# A nanobody against UPF0234 protein CfE428DRAFT_0350

The target is the bacterial UPF0234 protein CfE428DRAFT_0350.

Target sequence: MPSFDIVSEIDKQEIDNAINQAVKELATRFDFKGSTATIEWNAKDSKIELKAEDGSRLKSLHDIVTGKLARRGVDLRNVDRQDPAISPLGHATQDFVIKQGLDGDKAKEIVKAIKDQTFKVQSALQDRQIRVTGKKRDELQEVIAFLRSRDFDVTLGFKNFRD

Starting nanobody, numbered sequentially along the chain: DVQLVESGGGLVQAGGSLGLSCAASGTISSLNAMGWYRQAPGKQREMVATSLSDGEINYADSAKGRFTISRDNAKNTVYLQMNSLKPEDTAVYYCNYVEIGPRYRLTSYWGQGTQVTVSS

All structures and outcomes here are computed predictions, and no affinity was measured.

## The CDR1 loop

Round 1 put arginine in place of Leu31 in the binder's CDR1. By the model, the variant was more likely to bind than the starting design. Leucine had made no lasting contact, whereas the long, polar arginine hydrogen-bonded to Asn20 on the target's helix. The binder's Glu56 also gained a salt bridge to target Lys24. Both additions probably helped, and this variant became the running best.

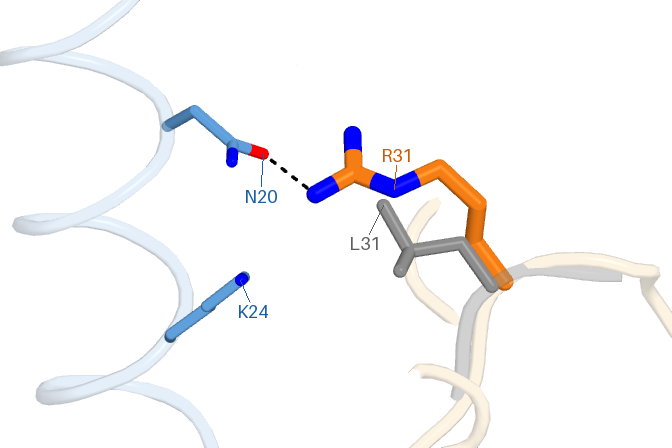
Arginine (orange) in place of Leu31 (gray), with target Asn20 and Lys24 (blue). Only one of the repeated predictions is pictured each time, with dashes for its possible hydrogen bonds; only those that persist from model to model count as bonds in the text.

## CDR3 along the helix and strand

Round 2 put proline in place of Arg105 in CDR3, and the variant was far less likely to bind than the running best, by the model. Arginine had only grazed Thr38 and Glu40 on the target's strand, yet the variant had no reliable placement. Such light contacts do not explain the loss. Proline restricts the backbone and lacks an amide hydrogen, so it may have distorted the loop.

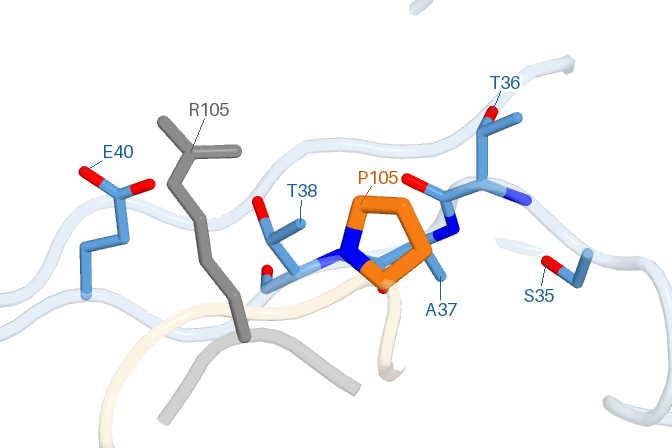
Proline in place of Arg105, laid onto the earlier pose, with target residues Ser35 to Thr38 and Glu40.

In round 3, isoleucine in place of Val98 in CDR3 made predicted binding far less likely. Valine had rested against Ala27 on the target's helix, and with isoleucine the model could not settle on a binding mode. Both side chains are branched and nonpolar, which suggests that even one extra carbon was awkward here.

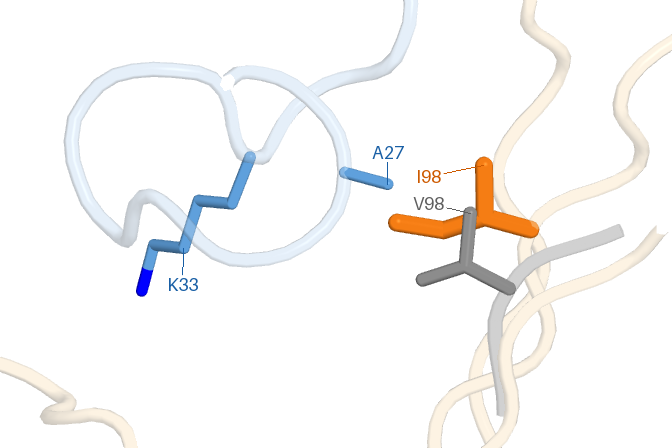
Isoleucine in place of Val98, with target Ala27 and Lys33.

Round 4 combined glutamate in place of Ile100 with glutamate in place of Arg105, both in CDR3. The model judged the pair far less likely to bind and gave no dependable complex. One carboxylate replaced a nonpolar contact with target Val23, and the other stood to repel target Glu40. Either could have been responsible.

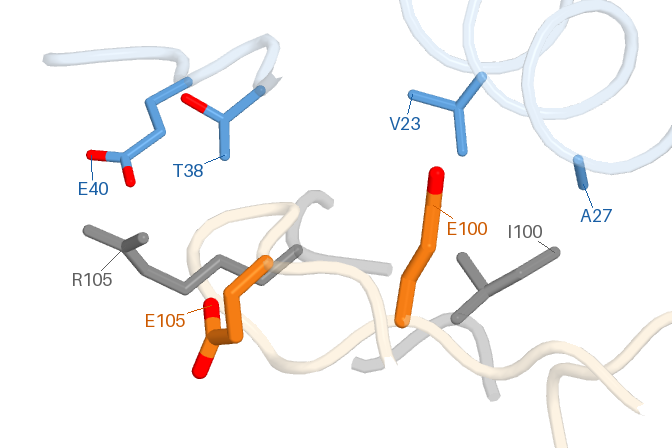
Glutamates in place of Ile100 and Arg105, laid onto the earlier pose, with target Val23, Ala27, Thr38 and Glu40.

Round 5 tested arginine in place of Val98 together with proline in place of Arg103, also in CDR3. This variant was less likely to bind, by the model, and it docked differently. Valine's contact with target Ala27 gave way to a hydrogen bond from Arg98 to the backbone of target Gly90. Position 103 lost its salt bridge to target Glu40 and merely brushed target Pro84. The pair may have removed two supports of the original orientation, though their effects could not be separated.

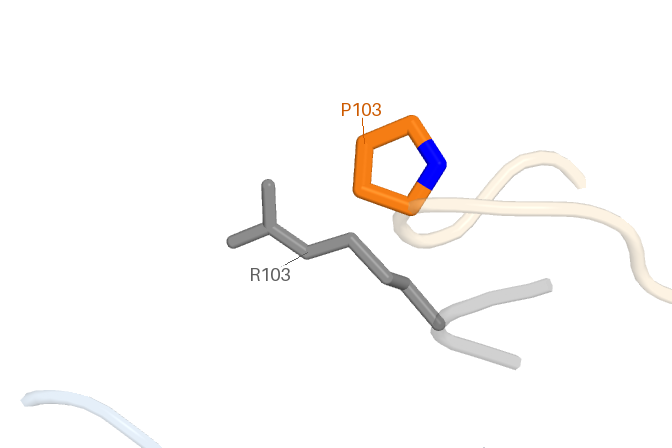
Proline in place of Arg103, with the old binder laid onto the new pose and no target residue near enough to draw.

With threonine in place of Ile100 in round 6, the binder was far less likely to bind, according to the model. Isoleucine had lain against target Val23, and the variant could not be positioned with confidence. Threonine keeps the branched shape but is shorter and carries a hydroxyl, so it probably covered this nonpolar patch poorly. The running best still carried only Arg31.

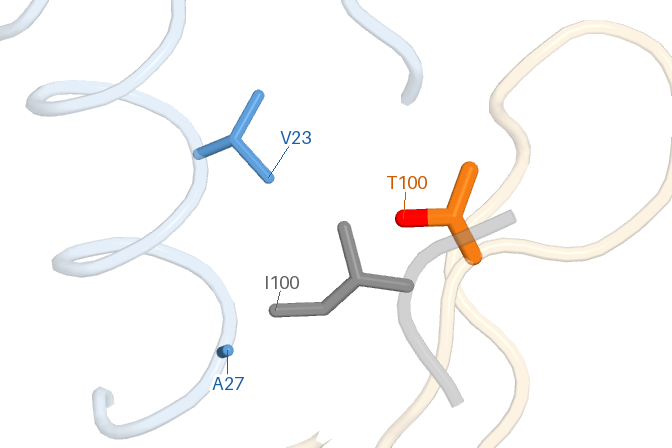
Threonine in place of Ile100, laid onto the earlier pose, with target Val23 and Ala27.

Round 7 put asparagine in place of Tyr104 in CDR3, giving a design that the model found more likely to bind. Tyrosine had hydrogen-bonded to target Asp16 and leaned on target Ile19 and Val23. Asparagine kept only the Val23 contact, but added a hydrogen bond to the backbone of Ile39 in the target's strand. A small amide can both donate and accept hydrogen bonds, and fastening the loop to the strand apparently outweighed the loss of the ring. Asn104 joined Arg31 in the running best.

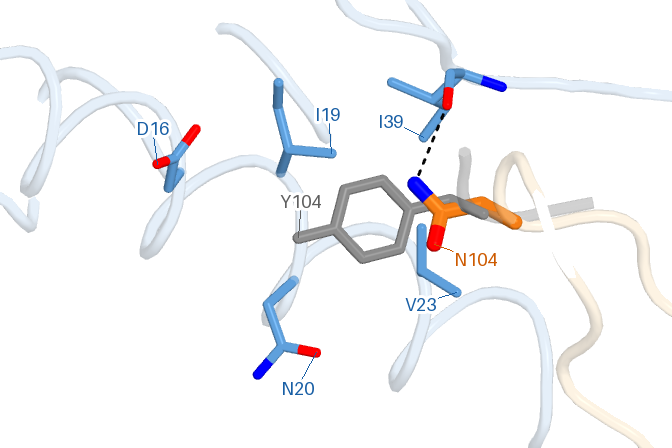
Asparagine in place of Tyr104, with target Asp16, Ile19, Asn20, Val23 and Ile39.

Round 8 paired tyrosine in place of Asn96 with methionine in place of Leu106, both in CDR3. By the model, binding became less likely. Leucine had touched target Leu26, and the flexible methionine extended this to Val23, Ala37 and Ile39, with a backbone hydrogen bond to Ala37. The binder also gained hydrogen bonds to the backbone of target Phe30 and Phe32, and a contact with Thr36.

However, Asn96 had packed against and hydrogen-bonded to Lys33 in a target loop, while the bulkier tyrosine only skimmed target Ala27 and Thr28. The binder's framework Tyr37 lost its hold on Lys33 too. Releasing this lysine may have cost more than the new contacts repaid, but neither mutation was tested alone.

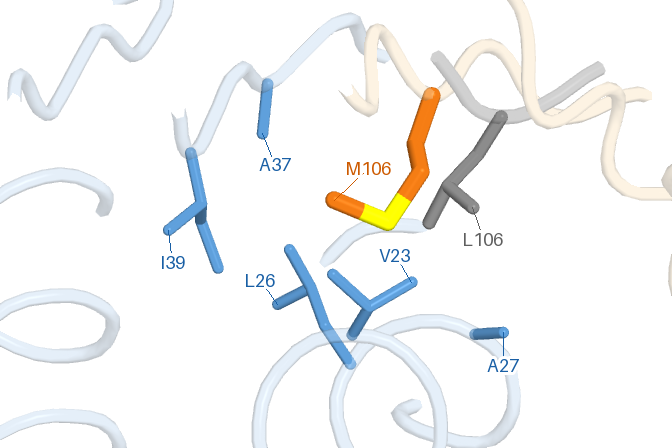
Methionine in place of Leu106, with target Val23, Leu26, Ala27, Ala37 and Ile39.

## CDR2 beside the helix

Round 9 put asparagine in place of Asp54 in CDR2, and the model rated the variant far less likely to bind. Aspartate had formed a salt bridge with target Lys24, and the variant had no trustworthy docking. Asparagine is similar in size but neutral, so the lost charge may have mattered in this design, although a change in the loop's shape was also possible.

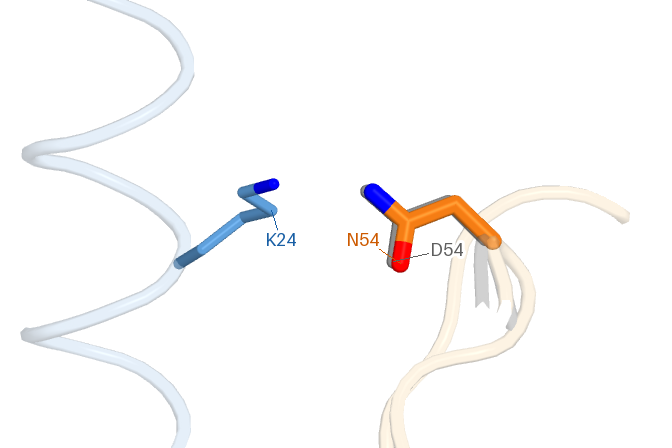
Asparagine in place of Asp54, laid onto the earlier pose, with target Lys24.

## CDR3 around target Val23

In round 10, serine in place of Asn104 came with phenylalanine in place of Leu106. Together they left the binder far less likely to bind, by the model, with no well-defined complex. Serine may have been too short to link target Val23 and Ile39 as asparagine had, and a rigid ring may have crowded target Leu26. This round could not distinguish the two.

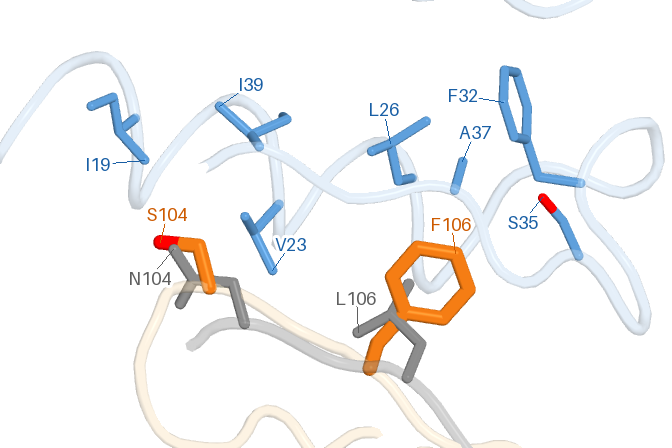
Serine in place of Asn104 and phenylalanine in place of Leu106, with target Ile19, Val23, Leu26, Phe32, Ser35, Ala37 and Ile39.

Round 11 introduced isoleucine in place of Val98 and tryptophan in place of Asn104. Predicted binding was far less likely, and the placement was again uncertain. Valine had been touching target Ala27 and Lys33, while asparagine held Val23 and the Ile39 backbone. Both replacements added bulk, so crowding was plausible, but the loss could not be pinned on either.

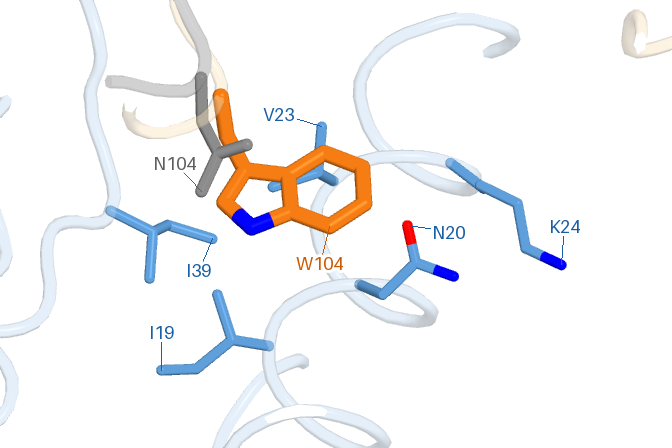
Tryptophan in place of Asn104, laid onto the earlier pose, with target Ile19, Asn20, Val23, Lys24 and Ile39.

Round 12 tried serine in place of Asn104 alone, and the model found it far less likely to bind. Serine still touched target Val23, but the hydrogen bond to Ile39 disappeared, as did the contact between the binder's Ile100 and Val23. Serine offered neither asparagine's bond nor tyrosine's broad surface, which probably loosened the loop. This mutation could by itself have accounted for round 10.

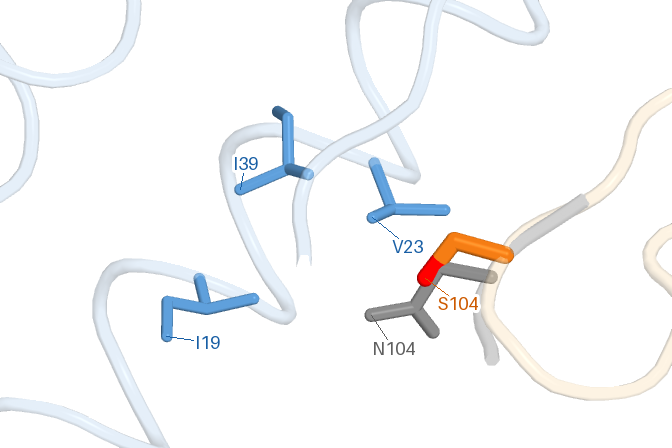
Serine in place of Asn104, with target Ile19, Val23 and Ile39.

Lysine in place of Ile100, in round 13, was far less likely to bind by the model's estimate. The isoleucine had covered target Val23, and no convincing complex emerged without it. Together with the threonine result, this suggested a need for a sizeable nonpolar side chain here. The running best remained the design with Arg31 and Asn104.

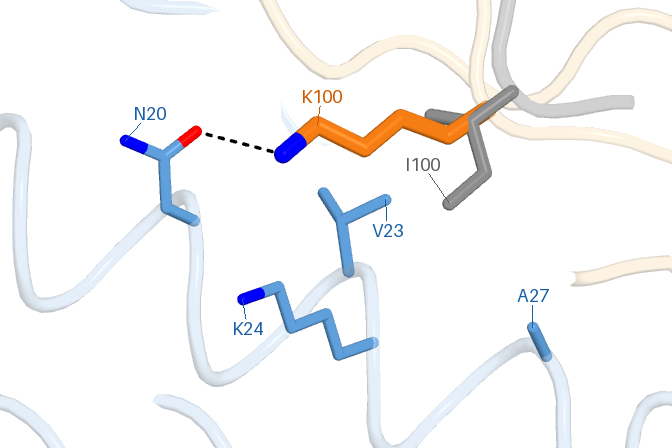
Lysine in place of Ile100, with target Asn20, Val23, Lys24 and Ala27.

## The three loops around target Lys24 and Ala27

Round 14 put phenylalanine in place of Arg31, which made binding less likely in the model. The ring lay against target Lys24 but could not reproduce arginine's hydrogen bond to Asn20. Since arginine also outperformed leucine, this position appeared to prefer a long polar side chain to a hydrophobic one.

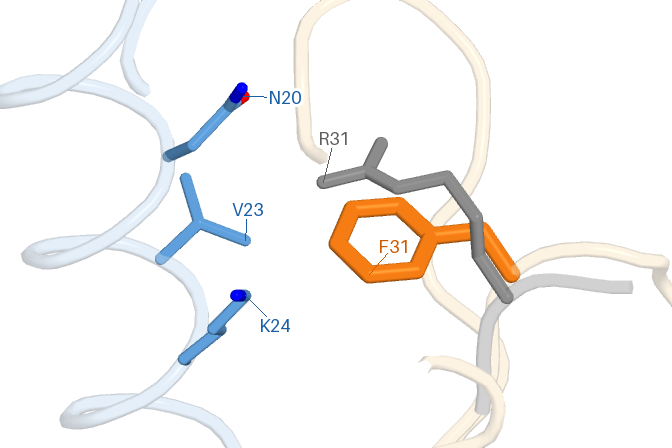
Phenylalanine in place of Arg31, with target Asn20, Val23 and Lys24.

Round 15 returned to isoleucine in place of Val98, now as a single mutation alongside Asn104. It was less likely to bind, by the model, though the drop was smaller than in round 3. Isoleucine kept valine's contact with target Ala27 but lost the one with Lys33. In both settings, the smaller valine seemed to fit better.

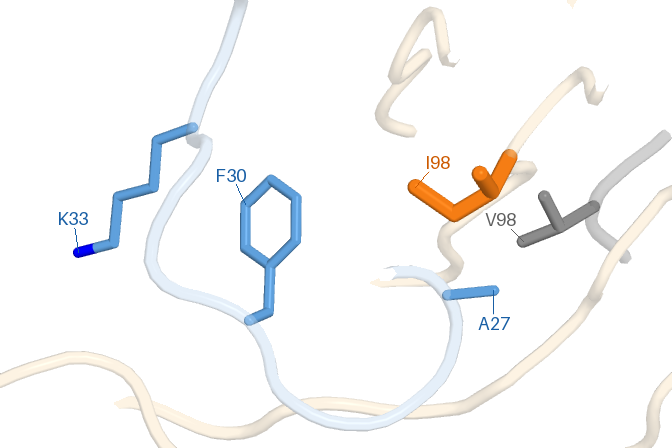
Isoleucine in place of Val98, with target Ala27, Phe30 and Lys33.

Round 16 combined phenylalanine in place of Leu52 in CDR2 with lysine in place of Arg103 in CDR3. The model considered this design more likely to bind. Leucine had touched only target Lys24, whereas the broad ring spread along the helix over Lys24, Ala27 and Thr28. Lysine gave up arginine's salt bridge to target Glu40 and came near the like charge of target Lys51. However, it lay against Thr38 and Glu40, and its backbone hydrogen-bonded to that of Ile39.

Elsewhere, the binder's Tyr37, Met47 and Glu56 gained contacts with the helix, while Asn96 stopped packing against target Lys33 and Val98 left Ala27. A closer fit to both helix and strand probably explained the gain, but the credit belonged to the pair. Both mutations entered the running best.

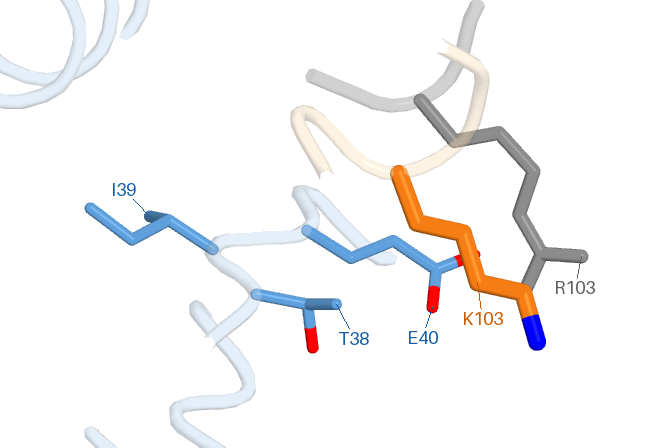
Lysine in place of Arg103, with target Thr38, Ile39 and Glu40.

In round 17, lysine in place of Phe52 was far less likely to bind, by the model, and gave no credible docking. The mutation removed the ring that had covered target Lys24, Ala27 and Thr28 and brought a positive charge toward Lys24. Lost packing and repulsion may both have contributed.

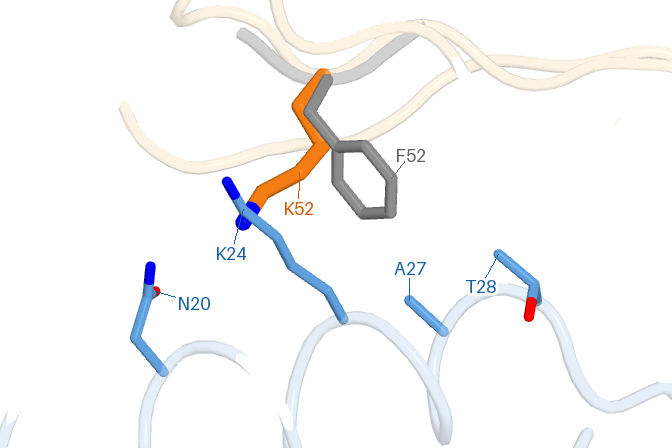
Lysine in place of Phe52, laid onto the earlier pose, with target Asn20, Lys24, Ala27 and Thr28.

Round 18 put glutamine in place of Asp54, and the variant was about as likely to bind as the running best, by the model. The salt bridge to target Lys24 dwindled to a faint touch, so a negative charge here was not essential in this design. The contacts do not explain the contrast with asparagine in round 9, although Phe52 and Lys103 may by then have made the interface more tolerant. Asp54 was retained.

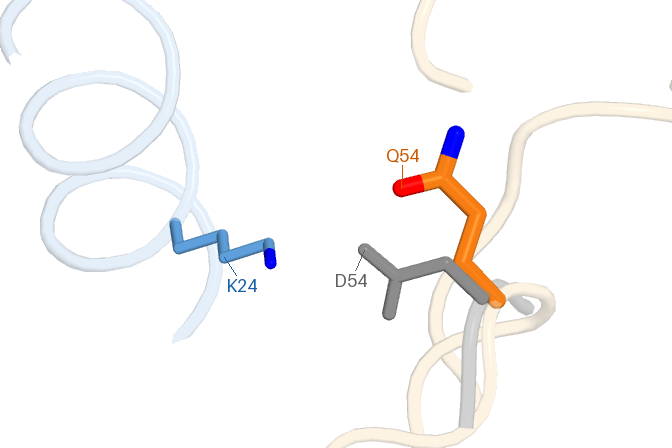
Glutamine in place of Asp54, with target Lys24.

## The whole interface

The best design overall came from round 16 and carried four mutations: Arg31, Phe52, Lys103 and Asn104. By the model, it was far more likely to bind than the starting nanobody, and its interface was predicted with confidence.

Final sequence: DVQLVESGGGLVQAGGSLGLSCAASGTISSRNAMGWYRQAPGKQREMVATSFSDGEINYADSAKGRFTISRDNAKNTVYLQMNSLKPEDTAVYYCNYVEIGPKNRLTSYWGQGTQVTVSS

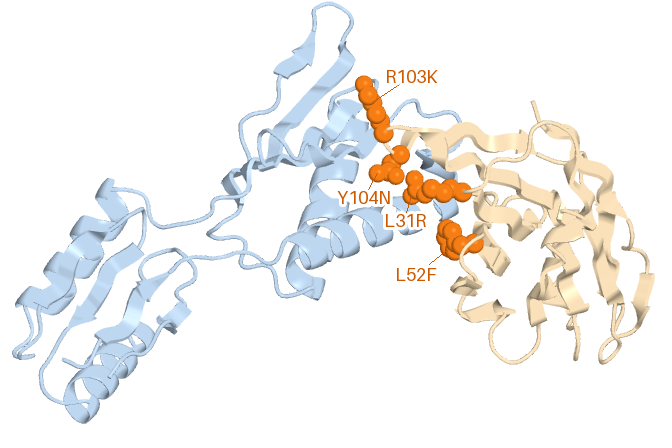
The final complex, with the target in pale blue, the binder in pale orange and the side chains that differ from the start as orange spheres.

The predictions favored a binder that covered the target's helix with well-fitted nonpolar side chains: Ile100 on Val23, Leu106 on Leu26 and Ala27, and Phe52 across Lys24, Ala27 and Thr28. The framework contributed too, with Met47 on target Thr28, and Arg45 and Trp110 on target Phe30. Valine was preferred at binder position 98 and arginine at 31, although neither held a steady contact in the final complex.

Around this patch, the predictions favored specific polar partners. The binder's Asn104 and the backbone of Lys103 bonded to the backbone of target Ile39, and its Asn96 and Tyr37 bonded to target Lys33. Its acidic Asp54 and Glu56 paired with target Lys24, though glutamine could stand in at 54 in the final design.

The single mutations that the predictions advised against were threonine or lysine at binder position 100, isoleucine at 98, serine at 104, proline at 105, lysine at 52, phenylalanine at 31 and, in the design where it was tested, asparagine at 54.